Designing a minibinder for the lichenan-specific phosphotransferase enzyme IIB component

Target, the lichenan-specific phosphotransferase enzyme IIB component: MNIMLACCAGMSTSILVNAMEKAAADQGKDYKIWADNTTAVADQLGNFDVLLLGPQVRHMQRKMTKLVDGKAPVAVIDAVAYGRADGAAVLKQAEDLVNA

Starting binder: SLIDALENAAKLIDDPNLKRSEKKKAKKALYRVAEEAGKDPPTYSLLAFYAEIIIEYLAVKLSDEPVYPEDVANMKKLAKAKVKEMKKIVKAAQ

All structures and outcomes here came from computational prediction, and none was measured in an assay.

The first mutant combined I to F at position 53 and E to Q at position 56, both in binder helix 3. It was predicted to be a far weaker binder than the starting design, which remained the current lead. I53 had rested against target Q56, and binder E56 against target Q56, V57 and H59, but the mutant could not be placed reliably. The bulkier ring or the lost charge could have been responsible.

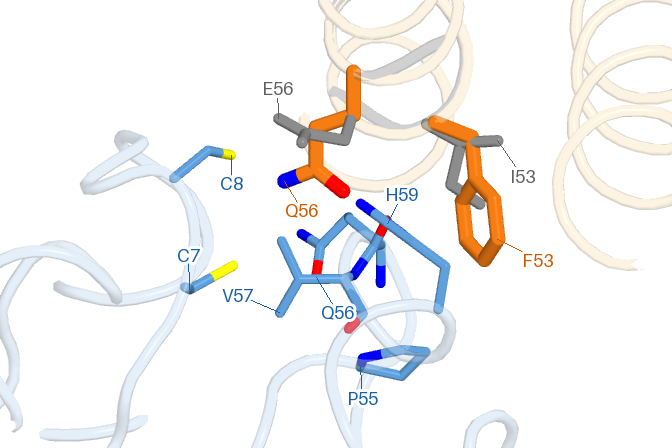
I to F at position 53 and E to Q at position 56, overlaid on the earlier pose near target Q56, V57 and H59, with old side chains gray, new ones orange and target residues blue. Each close-up shows one of several predicted models, with close polar atoms joined by dashes; the text follows the consensus of the predictions, so the two can differ.

The effect of A to L at position 48, in helix 3, was predicted to be stronger binding, and this mutant became the current lead. The alanine had only grazed target S12, whereas leucine lay against both M11 and S12. Its longer nonpolar side chain probably filled space beside the methionine that a methyl group could not reach.

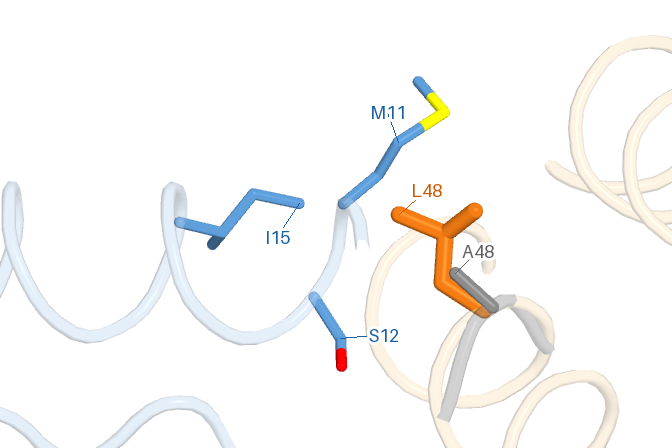
A to L at position 48, with target M11, S12 and I15.

In the model, I to K at position 53 severely impaired recognition of the target and was dropped. I53 made only slight contact with target Q56 in the current lead, yet lysine left no dependable binding arrangement. The position may have been too enclosed for a charge, or isoleucine may have supported the binder's own fold.

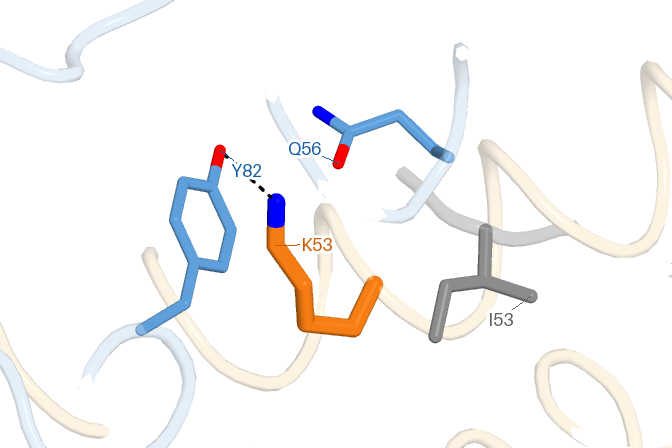
I to K at position 53, with target Q56 and Y82.

With L to I at position 48 and F to K at position 49, the binder was predicted to hold the target far more loosely, and neither replacement was kept. L48 had covered target M11 and S12, and F49 had sat against P55, Q56, Y82 and G83. The mutant had no credible pose. Trading a broadly contacting ring for a flexible, charged chain was a plausible cause, though its effect was not isolated.

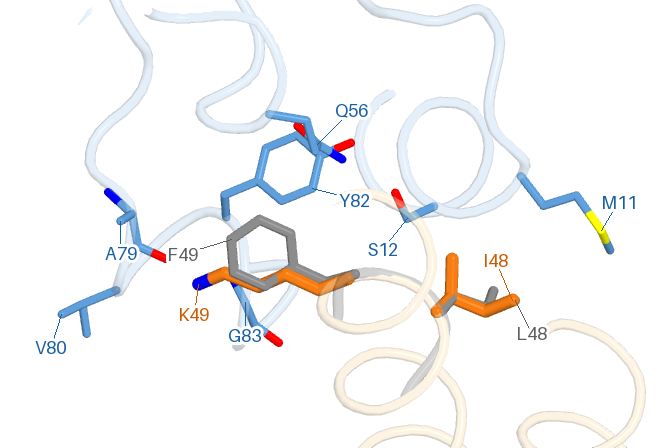
L to I at position 48 and F to K at position 49, overlaid on the earlier pose near target M11, S12, Q56 and Y82.

The mutant with S to T at position 45, in helix 3, was expected to bind more tightly than the current lead and took its place. Serine had leaned on target I15, while threonine lightly brushed I15, G83 and A85. Threonine keeps the hydroxyl and adds a methyl group, which may have fitted this patch of small and nonpolar residues better.

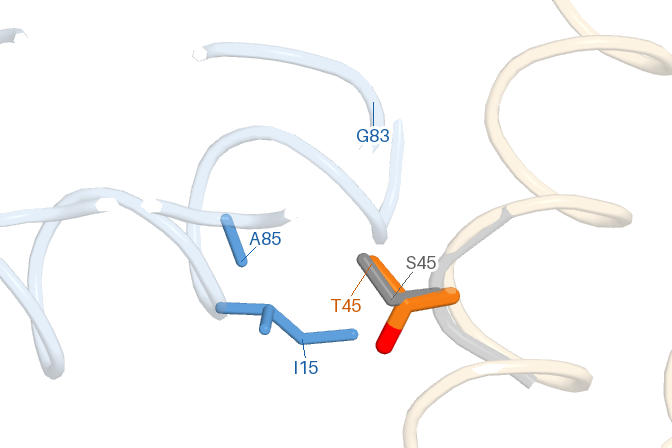
S to T at position 45, with target I15, G83 and A85.

The modelled interaction benefited from Y to L at position 68, in the loop before binder helix 4, and the replacement was carried forward. Tyrosine had lain against target R62, which leucine scarcely reached. The contacts did not explain the gain, although it suggested that the ring was dispensable there.

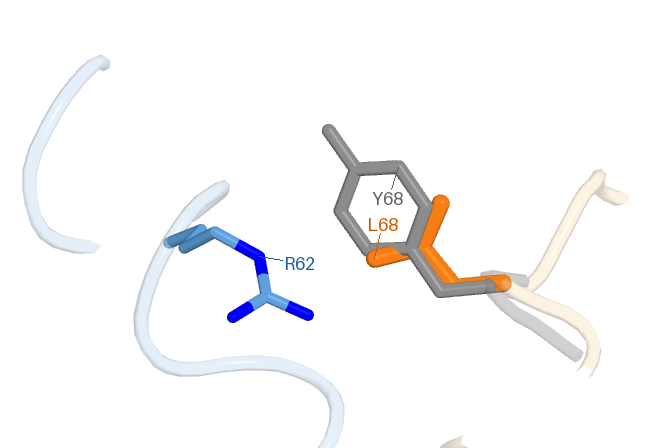
Y to L at position 68, with target R62.

Carrying E to R at position 52 and I to A at position 53, the next mutant was a far weaker predicted binder and was set aside. Binder E52, in helix 3, had sat against target G10 and hydrogen bonded to the backbone of M11 and S12, as well as to the side chains of S12 and Q56. I53 had skimmed Q56. No trustworthy pose remained. Arginine donates hydrogen bonds where glutamate accepts them, so it probably suited the site poorly, but the alanine may also have contributed.

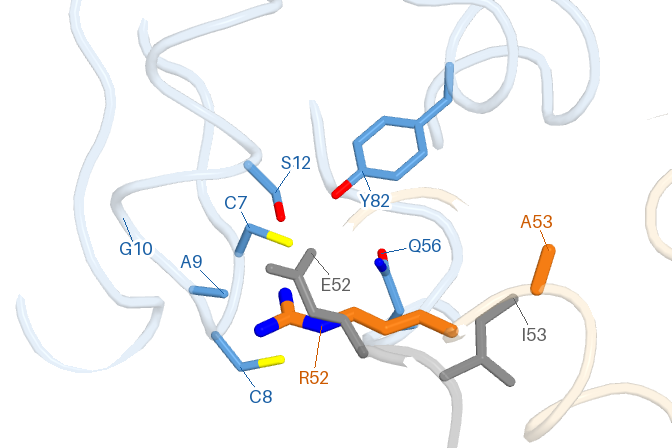
E to R at position 52 and I to A at position 53, with target G10, S12, Q56 and Y82.

The computed effect of L to W at position 48 was much weaker binding, so leucine stayed. The model could no longer dock the binder with confidence. Since leucine had improved on alanine, the space beside target M11 and S12 seemed to welcome a medium-sized side chain but to lack room for a rigid indole ring.

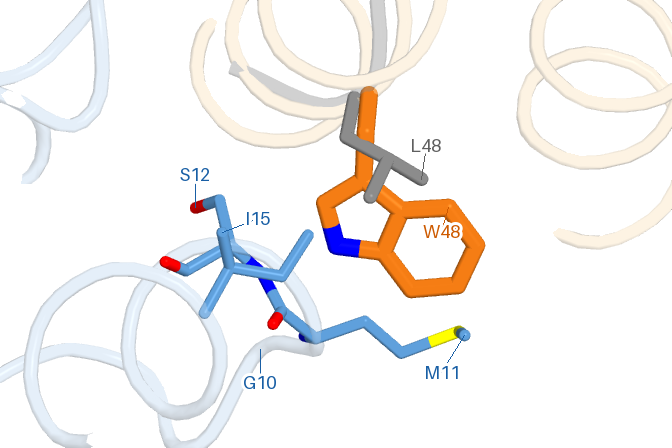
L to W at position 48, overlaid on the earlier pose near target G10, M11, S12 and I15.

According to the model, E to W at position 65 greatly impaired recognition, and it was discarded. This binder loop residue had formed a salt bridge with target K63, and the mutant's placement was uncertain. Tryptophan cannot supply that charge pairing, and its bulk may also have disturbed the loop.

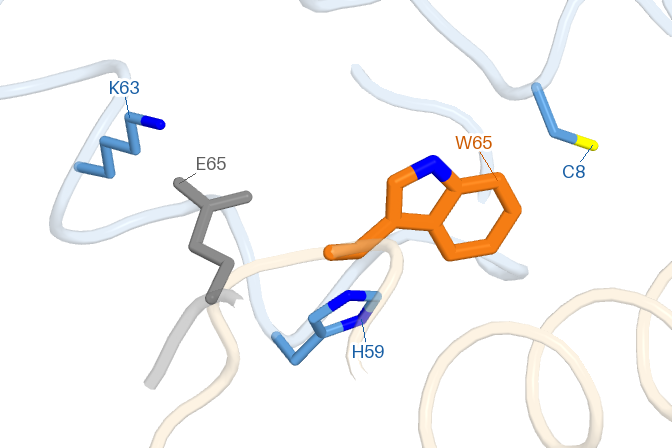
E to W at position 65, overlaid on the earlier pose near target H59 and K63.

With E to T at position 52, predicted binding was far looser, and the current lead was unchanged. No reliable complex emerged. Threonine is short and neutral, and probably could not reproduce glutamate's hydrogen bonds to target M11, S12 and Q56. As a lone replacement, it showed that the model depended on E52 itself.

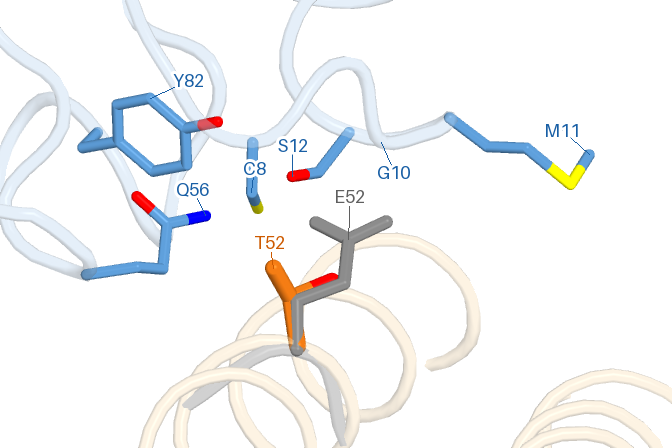
E to T at position 52, overlaid on the earlier pose near target G10, M11, S12 and Q56.

The mutant with M to Y at position 75, in helix 4, was computed to bind far less tightly than the current lead and was not kept. Methionine had rested against target H59, while tyrosine gave no convincing pose. A flexible chain can mould itself around a histidine, and a rigid ring may have crowded it instead.

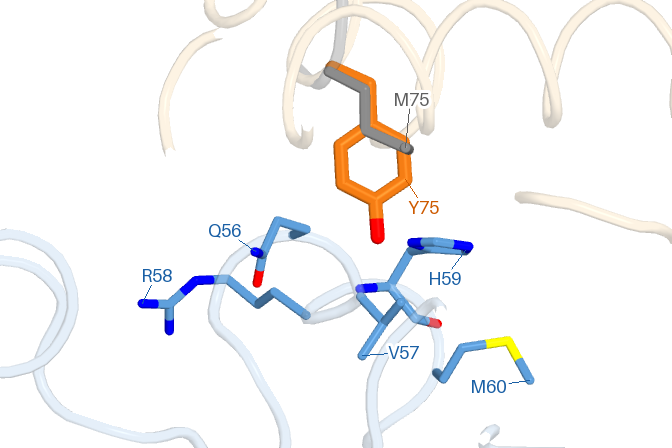
M to Y at position 75, overlaid on the earlier pose near target V57, R58 and H59.

The predicted interaction suffered heavily from D to T at position 71, also in helix 4, so aspartate was retained. D71 had contacted target H59 and formed a salt bridge with R62, and the mutant could not be positioned with any certainty. Losing a negative charge beside these residues was a likely cause, though threonine's branched shape may also have mattered.

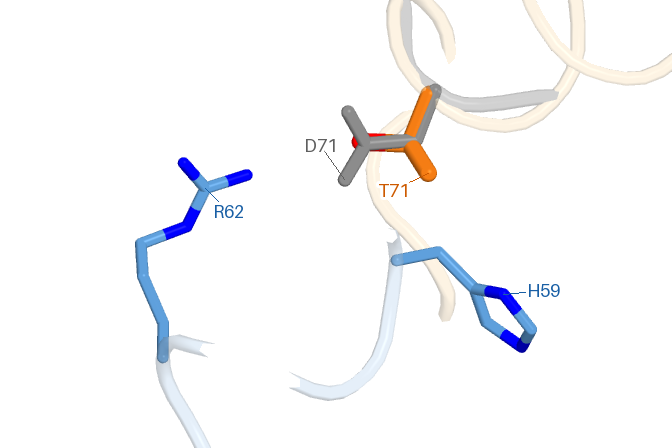
D to T at position 71, overlaid on the earlier pose near target H59 and R62.

As a variant of the current lead, L to R at position 46, in helix 3, was a weaker predicted binder and was dropped. Leucine had lain over target G83, whereas arginine brought its positive charge close to target R84. Repulsion between the two probably accounted for the loss.

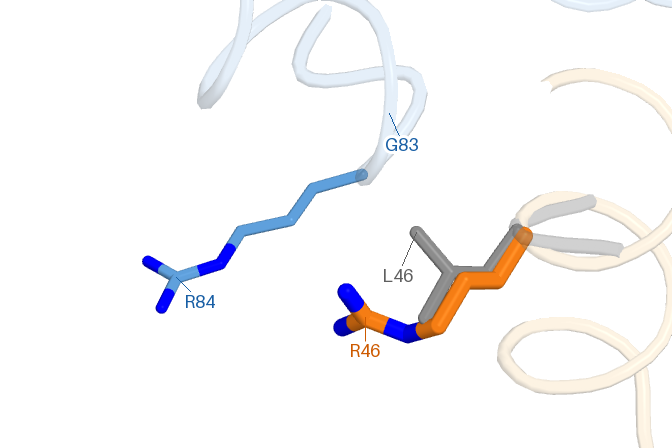
L to R at position 46, with target G83 and R84.

The expected effect of E to D at position 52 together with M to H at position 75 was far weaker binding, and both were discarded. The model found no dependable pose. Aspartate keeps the charge but is one carbon shorter, so it may have fallen short of target M11, S12 and Q56. Histidine, meanwhile, took the place of the flexible methionine beside target H59, and the two effects could not be separated.

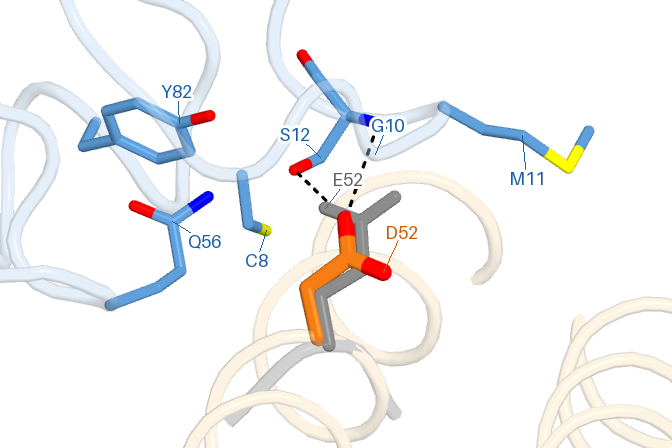
E to D at position 52, with target G10, M11, S12 and Q56.

In the model, A to D at position 5 with F to Y at position 49 enhanced recognition, and both entered the current lead. Position 5, in helix 1, had no consistent contact with the target before or after. Y49 met the same target residues as F49, namely P55, Q56, Y82 and G83. Its hydroxyl may have suited the partly polar surroundings, but the contacts did not explain the gain, and neither replacement could be credited alone.

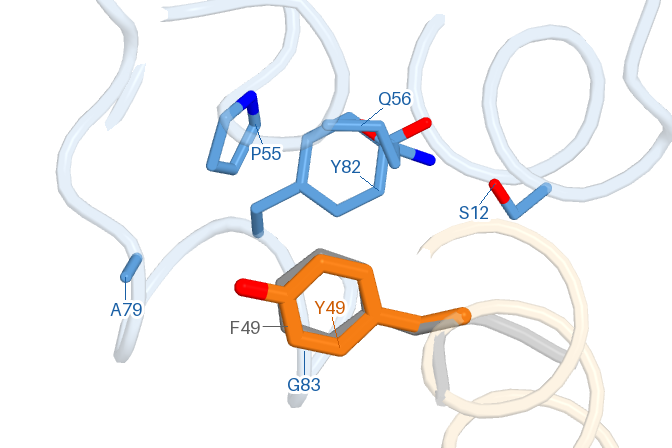
F to Y at position 49, with target P55, Q56, Y82 and G83.

With Y to R at position 44, in helix 3, and D to T at position 71, the binder was expected to hold the target far more loosely, and the pair was dropped. The binder adopted a different pose. Y44 had lain against target I15, but R44 found no lasting partner, and position 71 left H59 to graze V80. The threonine had already been damaging alone, so the cost of the arginine was unclear.

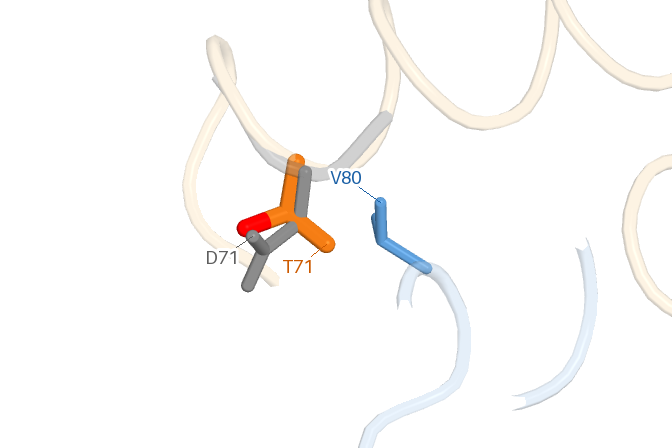
D to T at position 71, with the old binder overlaid on the new pose near target V80.

The mutant with L to I at position 48 and V to Y at position 60 was predicted to bind far less tightly than the current lead, which stayed in place. I48 still met target M11 and S12, but Y60, in helix 3, lost the contact that valine had made with target H59. Binder E56 and D71 also lost H59, while E65 gained a contact with target M60. This pattern suggested that the large ring had disrupted the packing around H59, although isoleucine was not tested alone.

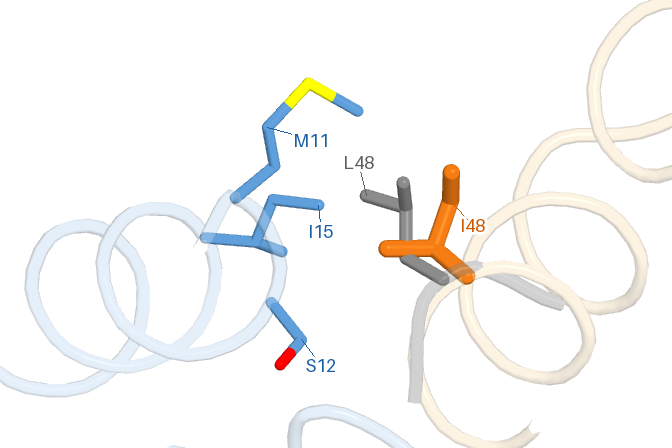
L to I at position 48, with target M11, S12 and I15.

The modelled interaction suffered from T to V at position 45, so threonine was kept. Valine settled against target I15 but gave up the light contacts with G83 and A85. The two side chains have nearly the same shape, so the hydroxyl probably mattered, although no hydrogen bond from it to the target was seen.

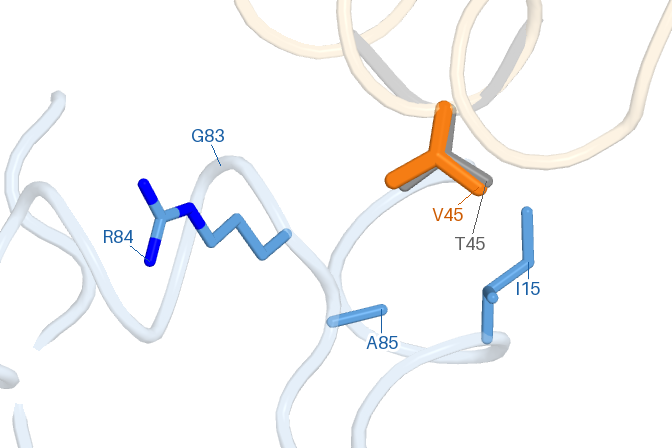
T to V at position 45, with target I15, G83 and A85.

As a variant of the current lead, E to N at position 52 was a far weaker predicted binder and was not adopted. The hydrogen bonds to target M11, S12 and Q56 gave way to an unreliable pose. Asparagine is polar but shorter and uncharged, which suggested that polarity alone could not stand in for glutamate.

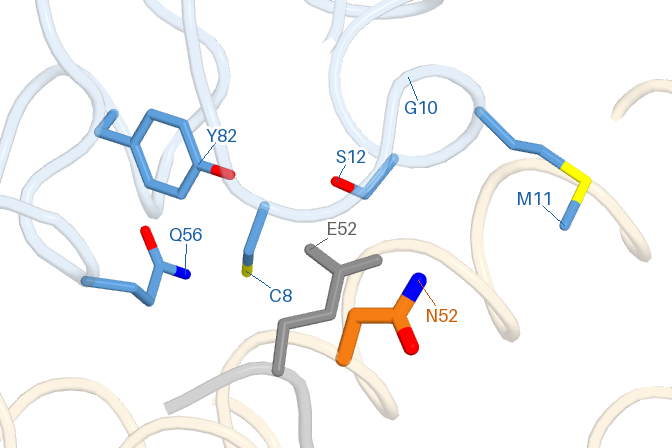
E to N at position 52, with target G10, M11, S12 and Q56.

The best design overall carried A to D at position 5, S to T at position 45, A to L at position 48, F to Y at position 49 and Y to L at position 68. It was predicted to bind far better than the starting design, with a confidently modelled interface.

Final binder: SLIDDLENAAKLIDDPNLKRSEKKKAKKALYRVAEEAGKDPPTYTLLLYYAEIIIEYLAVKLSDEPVLPEDVANMKKLAKAKVKEMKKIVKAAQ

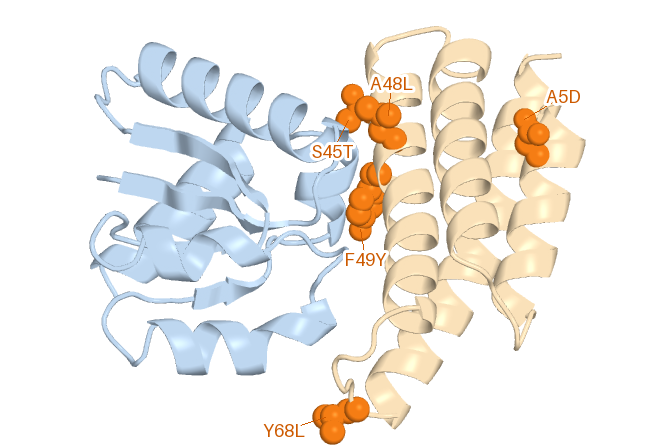
The final complex, with the target pale blue, the binder pale orange and the side chains that differ from the start as orange spheres.

The predictions favored an interface built around glutamate at binder position 52, hydrogen bonded to the target backbone at M11 and S12 and to the side chains of S12 and Q56. Every mutant that replaced it lost a reliable pose. Around it, they favored leucine at 48 against M11 and S12, an aromatic ring at 49 against P55, Q56, Y82 and G83, threonine at 45, leucine at 46 and isoleucine at 53. Binder Y31 and Y44 added contacts with target M11 and I15.

At the other end of the site, the favored design surrounded target H59 with binder E56, V60, V67, D71 and M75. It kept acidic side chains at 65 and 71, near target K63 and R62, and preferred leucine to tyrosine at 68. The predictions argued against removing those acids, against positive charge at 46 or 53, and against large rings at 48, 75 and probably 60.